Nanobody substitutions against an Enterobacterales tail assembly chaperone

This largely helical site on an Enterobacterales tail assembly chaperone mixes nonpolar side chains with acidic and basic ones. A binder has to cover the greasy patches without stranding charges away from water. All structures here are computed, and each change in binding is a model's estimate rather than a measurement.

Target sequence: MATKFTLNPKPTFKLSVSIPRPGEDDGVVTLIVRHKTRKQLKDMEDNLKRAAELVDGSADQVDAPLNYLAEIIESWNIDSEYNRDNLALLLENYPRAFDSIVSAYTKELYAVREKNS

Starting nanobody: QVQLQESGGGLVQPGGSLRLSCAASGFTINDHAMSWVRQAPGEGREWVSYITPGGLFSYYADSVKGRFTIARDNVKNTLYLLMDSLKSDDTAVYYCARAFFIFRRGRLRLTYDVWGQGTQVTVSS

In silico complex, binder last:
């Protein structure tokens, strides 16, 4: 078990994401995700904003959300192969999944986690 | 119940400043993306500002960039819009809204599931 603090964080870490499902309780997915610096994440968010236009002016851009998630996701525990086609299918079948993953990732990466419940 | 309640609007002279507040109840504001959206008389809704979950990054419409600041206070569970150098074109009802993305048919769309009642800002010339 590595408890030593180092200047460079681990390249990957686990992330649990709760994804809303129609007519069911939220489903929990475990992802292995890549560490991004604040600057890298800022660049990714800027690219997403440019592509998405944030209110009523949303741009239709098929690749932008998949490119964003591909930058951060290395693998998942879903009982299907992790690849771009299945990532796209996840987003199509679970419309809130993109938001859930990005929110959990940014919260874990830089946010103070809320203790207890 | 999940609610948002804006306050802090009013009448102000051009060049003046206002701070709008948006108190959230029934959910933790820091867990969500949040936007300010405004609607001038006879116009459609216009996005003003957006803050990411966790508050790391903020984005602004070109028309307000450099003059407005979105901020949040997690202790008070409150979102703010700090407005400086106000112009008559800023006259509108200002809404705060809880935001999330929906991905559908290859498209990413910012959607709002909770809205406040709005607060009027009037910039008199």
């Amino acid at each position: 078990m590595a408890t030593k603090f180092t200047l460079n964080p681990k390249p990957t870490f686990k992330l649990s994401v709760s994804i809303p499902r129609p007519g069911e309780d939220d489903g929990v997915v475990t992802l292995i995700v890549r560490h991004k610096t604040r600057k890298q994440l800022k660049d990714m968010e800027d690219n997403l904003k440019r592509a998405a236009e944030l209110v009523d002016g949303s741009a239709d851009q098929v690749d932008a959300p998949l490119n964003y998630l591909a930058e951060i996701i290395e693998s998942w525990n879903i009982d299907s192969e992790y690849n771009r086609d299945n990532l796209a299918l996840l987003l199509e079948n679970y419309p809130r999944a993109f938001d859930s993953i990005v929110s959990a990732y940014t919260k874990e990466l830089y946010a103070v986690r809320e203790k207890n419940s | 119940q999940v609610q948002l309640q804006e306050s802090g609007g009013g009448l102000v002279q051009p060049g003046g400043s206002l701070r709008l507040s948006c108190a959230a109840s029934g959910f933790t504001i820091n867990d969500h993306a949040m936007s300010w959206v405004r609607q001038a008389p006879g116009e459609g809704r216009e996005w003003v500002s957006y803050i990411t979950p966790g508050g790391l990054f903020s984005y602004y419409a070109d028309s307000v960039k450099g003059r407005f600041t979105i901020a949040r206070d997690n202790v008070k569970n409150t979102l703010y819009l700090l407005m400086d150098s106000l112009k008559s074109d800023d006259t509108a009802v200002y809404y705060c809204a809880r935001a999330f993305f929906i991905f559908r048919r290859g498209r990413l769309r910012l959607t709002y599931d909770v809205w406040g009642q709005g607060t009027q800002v009037t910039v008199s010339s």

Residues are numbered sequentially along each chain, without an antibody numbering scheme. Each design is compared with the parent sequence, the best so far.

Is there any binding benefit from changing Phe103 to Tyr?

Prediction: Yes, a benefit. In CDR3, either ring lies against target Pro65, Leu91 and Glu92, with a backbone hydrogen bond to Pro95. The hydroxyl shows no new partner, and a hydrogen bond and salt bridge disappear elsewhere, so the contacts leave the gain unexplained. Tyr103 is carried forward.

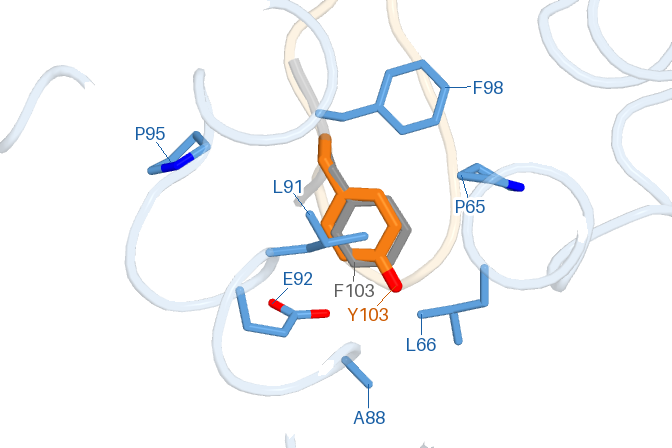
Phe103 (gray) to Tyr (orange), with target residues including Pro65, Leu91 and Glu92 in blue. Throughout, dashed lines are the polar contacts of just the one model drawn; the description keeps to bonds found in a majority of the models.

Are Leu56 to Trp and Phe100 to Tyr together likely to hurt the interaction?

Prediction: Yes, they likely hurt it. In CDR2, Trp56 still touches target Arg38 and Tyr110 but loses the backbone hydrogen bond to Arg38. In CDR3, Tyr100 meets target Arg96 and Asp99 as phenylalanine does. Suspicion falls on position 56, though the pair cannot settle it. Neither is kept.

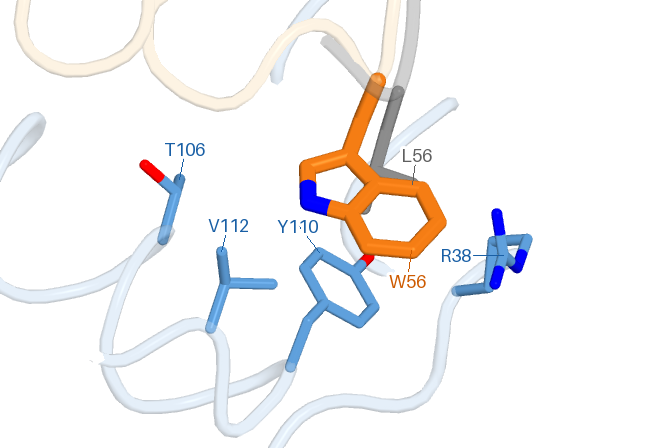
Leu56 to Trp, beside target Arg38 and Tyr110.

Does Leu56 to Phe make a better or a worse binder?

Prediction: A worse binder. The backbone bond to target Arg38 and the contact with Tyr110 survive, but packing against Arg38 is lost. A flat ring may fit here less well than branched leucine, which stays.

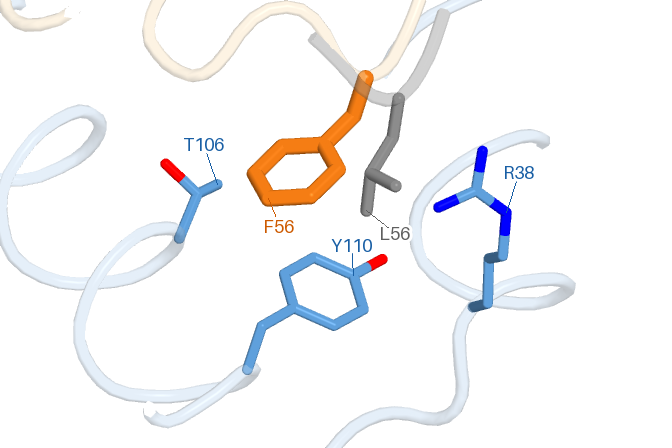
Leu56 to Phe, with target Arg38, Thr106 and Tyr110.

Is Arg104 to Ile harmful or helpful?

Prediction: Neither, apparently. This CDR3 arginine only grazes target Glu92, and isoleucine finds no lasting partner. Binder Arg105 loses its backbone bond to Glu92 at no evident cost. The parent sequence stands.

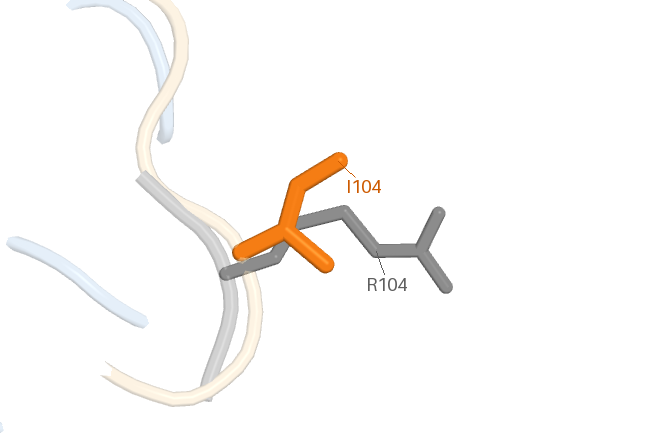
Arg104 to Ile, with no target residue close enough to draw.

Where does a design with Gly54 to Phe and Arg107 to Leu land relative to the parent sequence?

Prediction: Above it. In CDR2, Phe54 reaches target Lys107 and Ala111, where glycine has no stable contact. In CDR3, Leu107 trades arginine's contacts with target Ala59 for packing against Val62. Added nonpolar contact may outweigh the lost salt bridge between binder Asp31 and target Lys107. Both substitutions are kept, their separate effects unknown.

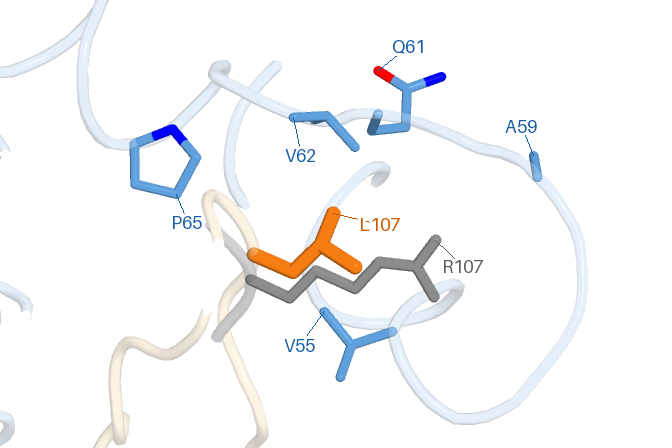
Arg107 to Leu, near target Ala59 and Val62.

Does a design with Phe54 to Leu and Phe101 to Trp bind less well than the parent sequence?

Prediction: No, it should bind better. Binder Leu54 keeps target Lys107 and Ala111 and adds Tyr110. In CDR3, Trp101 retains contact with target Ala52 and the backbone bond to Asp99, though here it loses Lys49. Binder Asp31 also gains a backbone hydrogen bond and packing with target Lys107. Either substitution could be responsible, and both go forward.

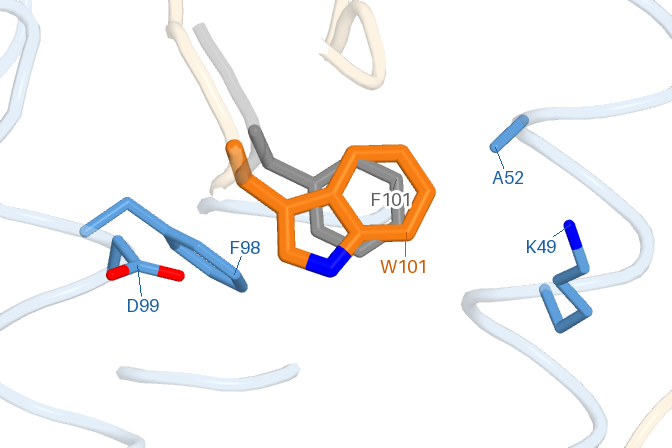
Phe101 to Trp, among target Lys49, Ala52, Phe98 and Asp99.

Does binding benefit from Asp31 to Phe with Leu54 to Ile?

Prediction: No, the pair is a liability. In CDR1, Phe31 touches target Lys107, Val112 and Glu114 but gives up the backbone bond to Lys107. Binder Ile54 leaves target Lys107, Tyr110 and Ala111 for Thr106 and Val112. The lost bond or isoleucine's different branching could account for the decline. Both are dropped.

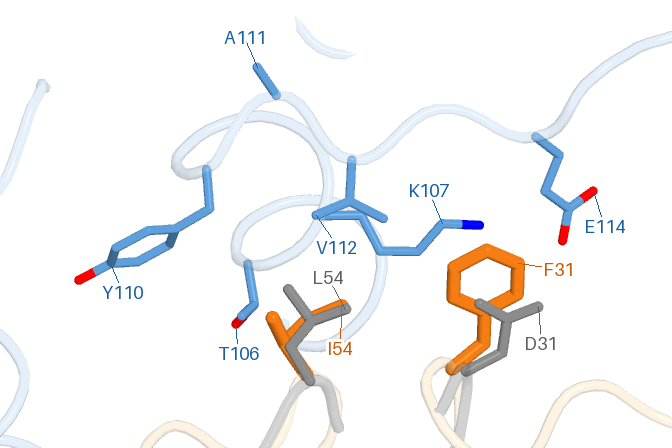
Leu54 to Ile and Asp31 to Phe, around target Lys107, Tyr110 and Val112.

Would Phe57 to Tyr with Tyr59 to Thr be likely to hurt the interaction?

Prediction: Yes, severely. In the parent's CDR2, Phe57 rests on target Leu41, Lys42 and Glu45, while Tyr59 lies against Asp46 and Lys49 and hydrogen bonds to Asp46. The new design cannot be placed reliably on the target, so its contacts are unknown. Burying a hydroxyl at 57 or removing the ring at 59 might be costly. Neither is kept.

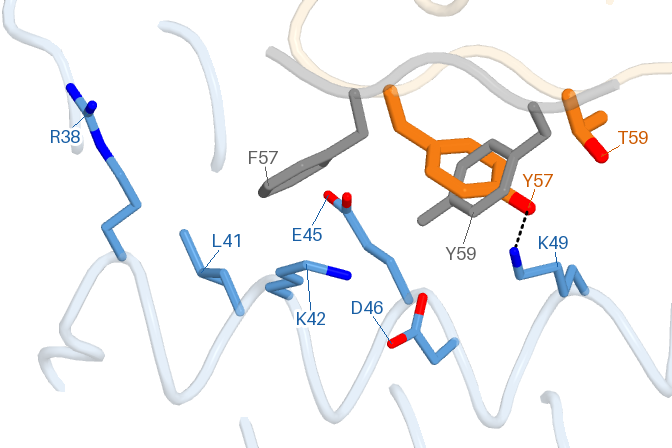
Phe57 to Tyr and Tyr59 to Thr, with target Leu41, Glu45 and Asp46.

Does Leu56 to Trp alone give a better or a worse binder?

Prediction: A far worse binder. Tryptophan touches target Arg38 and Tyr110 but loses the backbone bond to Arg38 and the contact with Thr106. Since phenylalanine keeps that bond and also falls short, aromatic bulk seems the shared problem. Leu56 stays.

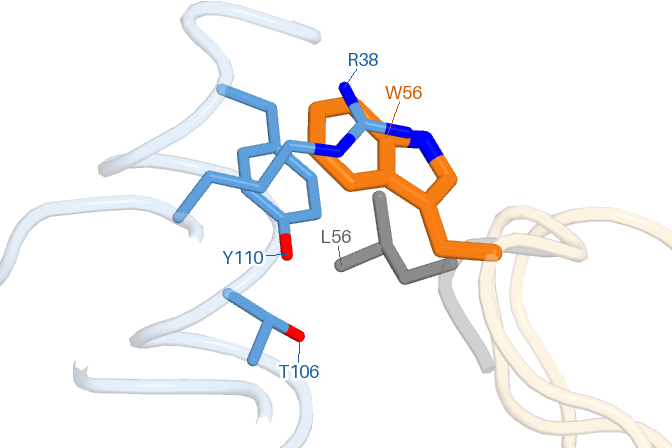
Leu56 to Trp, with target Arg38, Thr106 and Tyr110.

Is Leu107 to Arg harmful or helpful?

Prediction: Helpful, apparently. Leucine merely brushes target Val62, whereas arginine forms a salt bridge with target Glu53, the likely source of the gain. This hints that the earlier paired improvement comes from binder position 54. Arg107 rejoins the parent sequence.

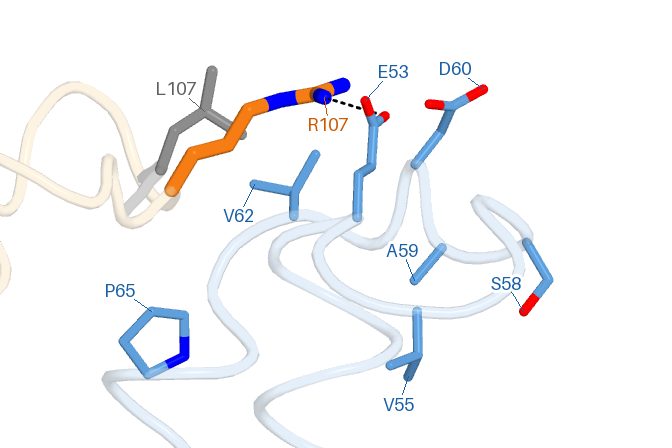
Leu107 to Arg, near target Glu53 and Val62.

Where does Tyr50 to Arg land relative to the parent sequence?

Prediction: Below it. This CDR2 tyrosine covers target Lys49 and Leu54, while arginine scarcely reaches Lys49. Replacing a ring with a positive charge beside a lysine is plausibly a poor exchange. Tyr50 stays.

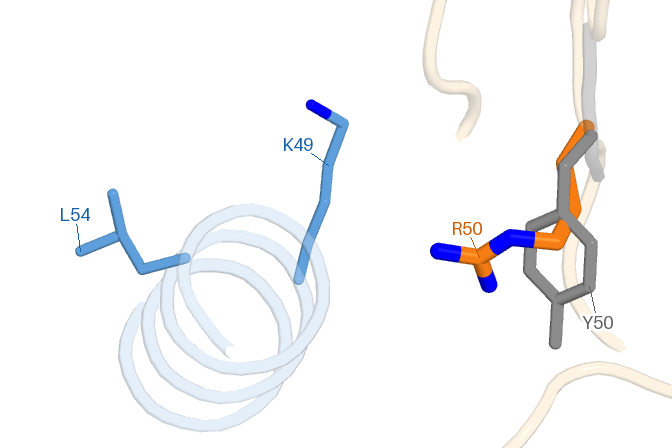
Tyr50 to Arg, beside target Lys49 and Leu54.

Does the Tyr103 to Phe design bind less well than the parent sequence?

Prediction: Yes, it is expected to bind less well. The ring contacts and the backbone bond to target Pro95 persist. In this parent, however, Tyr103 also hydrogen bonds to target Asp63, which phenylalanine's side chain cannot do. That may contribute to the preference for tyrosine, which is retained.

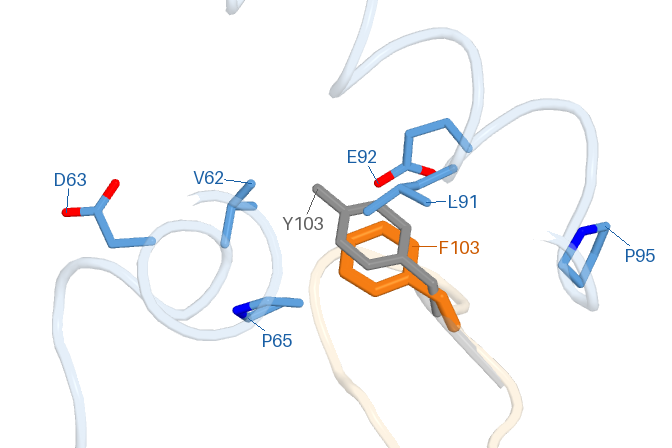
Tyr103 to Phe, with target Asp63, Pro65 and Pro95.

Is there any binding benefit from Arg104 to Glu?

Prediction: No benefit, no harm. The glancing contact with target Glu92 disappears, as does binder Arg105's backbone bond to it. Tolerance of a charge reversal suggests that this side chain mostly faces water. Arg104 remains.

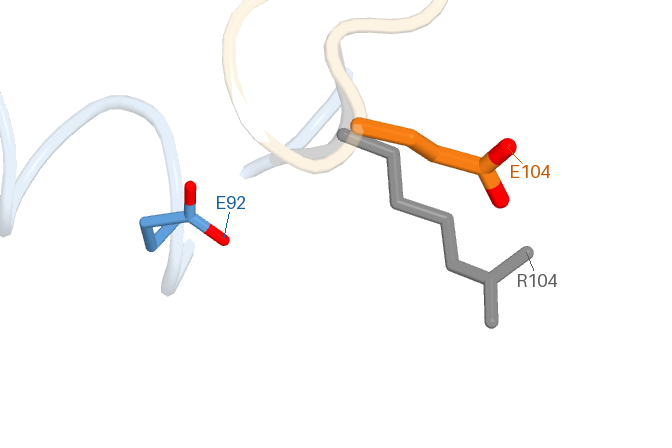
Arg104 to Glu, near target Glu92.

Are Trp101 to Asp and Leu108 to Glu likely to hurt the interaction?

Prediction: Yes, badly. Asp101 touches target Phe98 but loses Lys49, Ala52, Leu54 and the backbone bond to Asp99. Also in CDR3, Leu108 nestles among target Leu48, Pro65 and Phe98, whereas glutamate holds no contact. The nanobody shifts, probably because carboxylates suit these largely nonpolar surfaces poorly. Both substitutions are discarded.

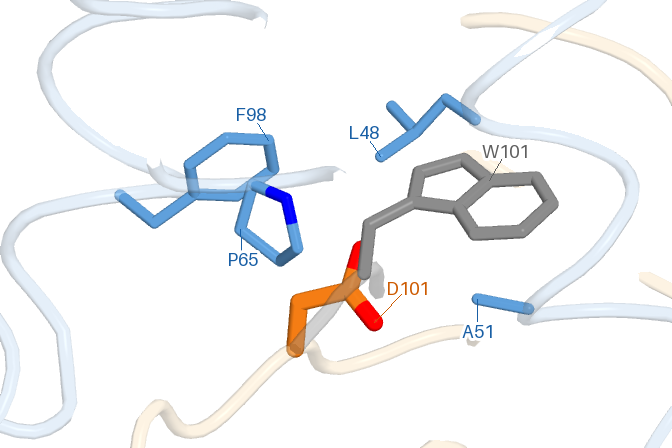
Trp101 to Asp, with the old binder overlaid on the new pose, near target Leu48, Pro65 and Phe98.

Does Leu108 to Trp make a better or a worse binder?

Prediction: A much worse binder. Tryptophan keeps target Pro65 and Phe98 but exchanges Leu48 for Leu91. The nanobody moves, and its Asp31 loses hold of target Lys107. Nonpolar character alone seems insufficient here, as the ring is probably too large. Leu108 stays.

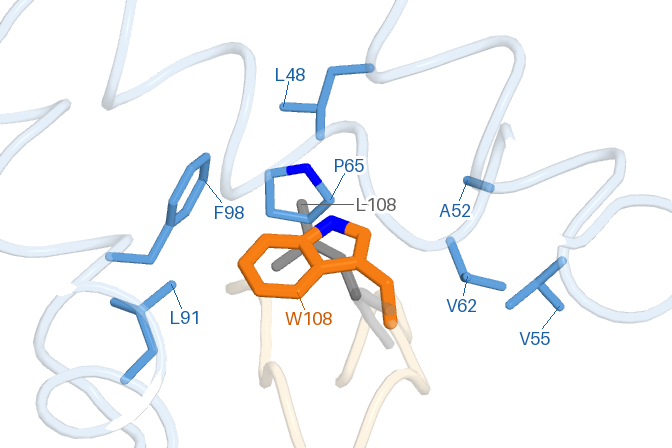
Leu108 to Trp, among target Leu48, Pro65, Leu91 and Phe98.

The best design overall carries Gly54 to Leu, Phe101 to Trp and Phe103 to Tyr. Its interface is confidently modelled, and it is predicted to bind far better than the start.

Final sequence: QVQLQESGGGLVQPGGSLRLSCAASGFTINDHAMSWVRQAPGEGREWVSYITPLGLFSYYADSVKGRFTIARDNVKNTLYLLMDSLKSDDTAVYYCARAFWIYRRGRLRLTYDVWGQGTQVTVSS

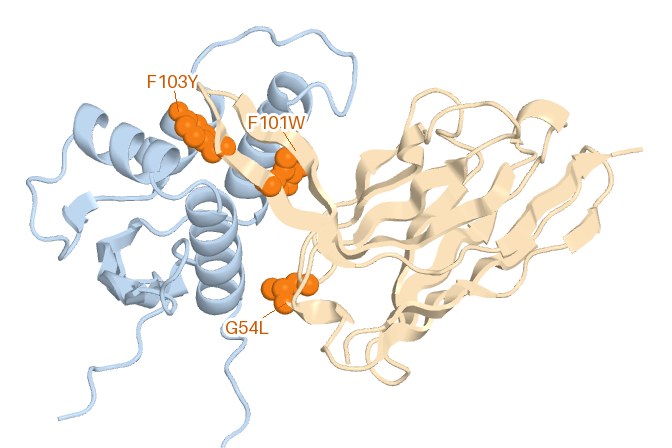
The final complex, with the target pale blue, the binder pale orange and side chains that differ from the start as orange spheres.

What does this target want from a binder? The predictions favor closely fitted nonpolar side chains edged by polar contacts. In CDR2, that means leucines at 54 and 56 near target Thr106 and Tyr110, with binder Tyr50, Phe57 and Tyr59 along the target stretch from Leu41 to Val55. In CDR3, they favor Trp101 over target Ala52, Tyr103 within reach of target Asp63, Arg107 paired with target Glu53, and a leucine at 108 against target Leu48, Pro65 and Phe98. Binder position 104 tolerates both replacements tried.

The predictions argue against aromatic rings at binder position 56, tryptophan at 108 and arginine at 50. They also disfavor Phe31 with Ile54, Tyr57 with Thr59, and acids at 101 and 108, although these are tested only as pairs.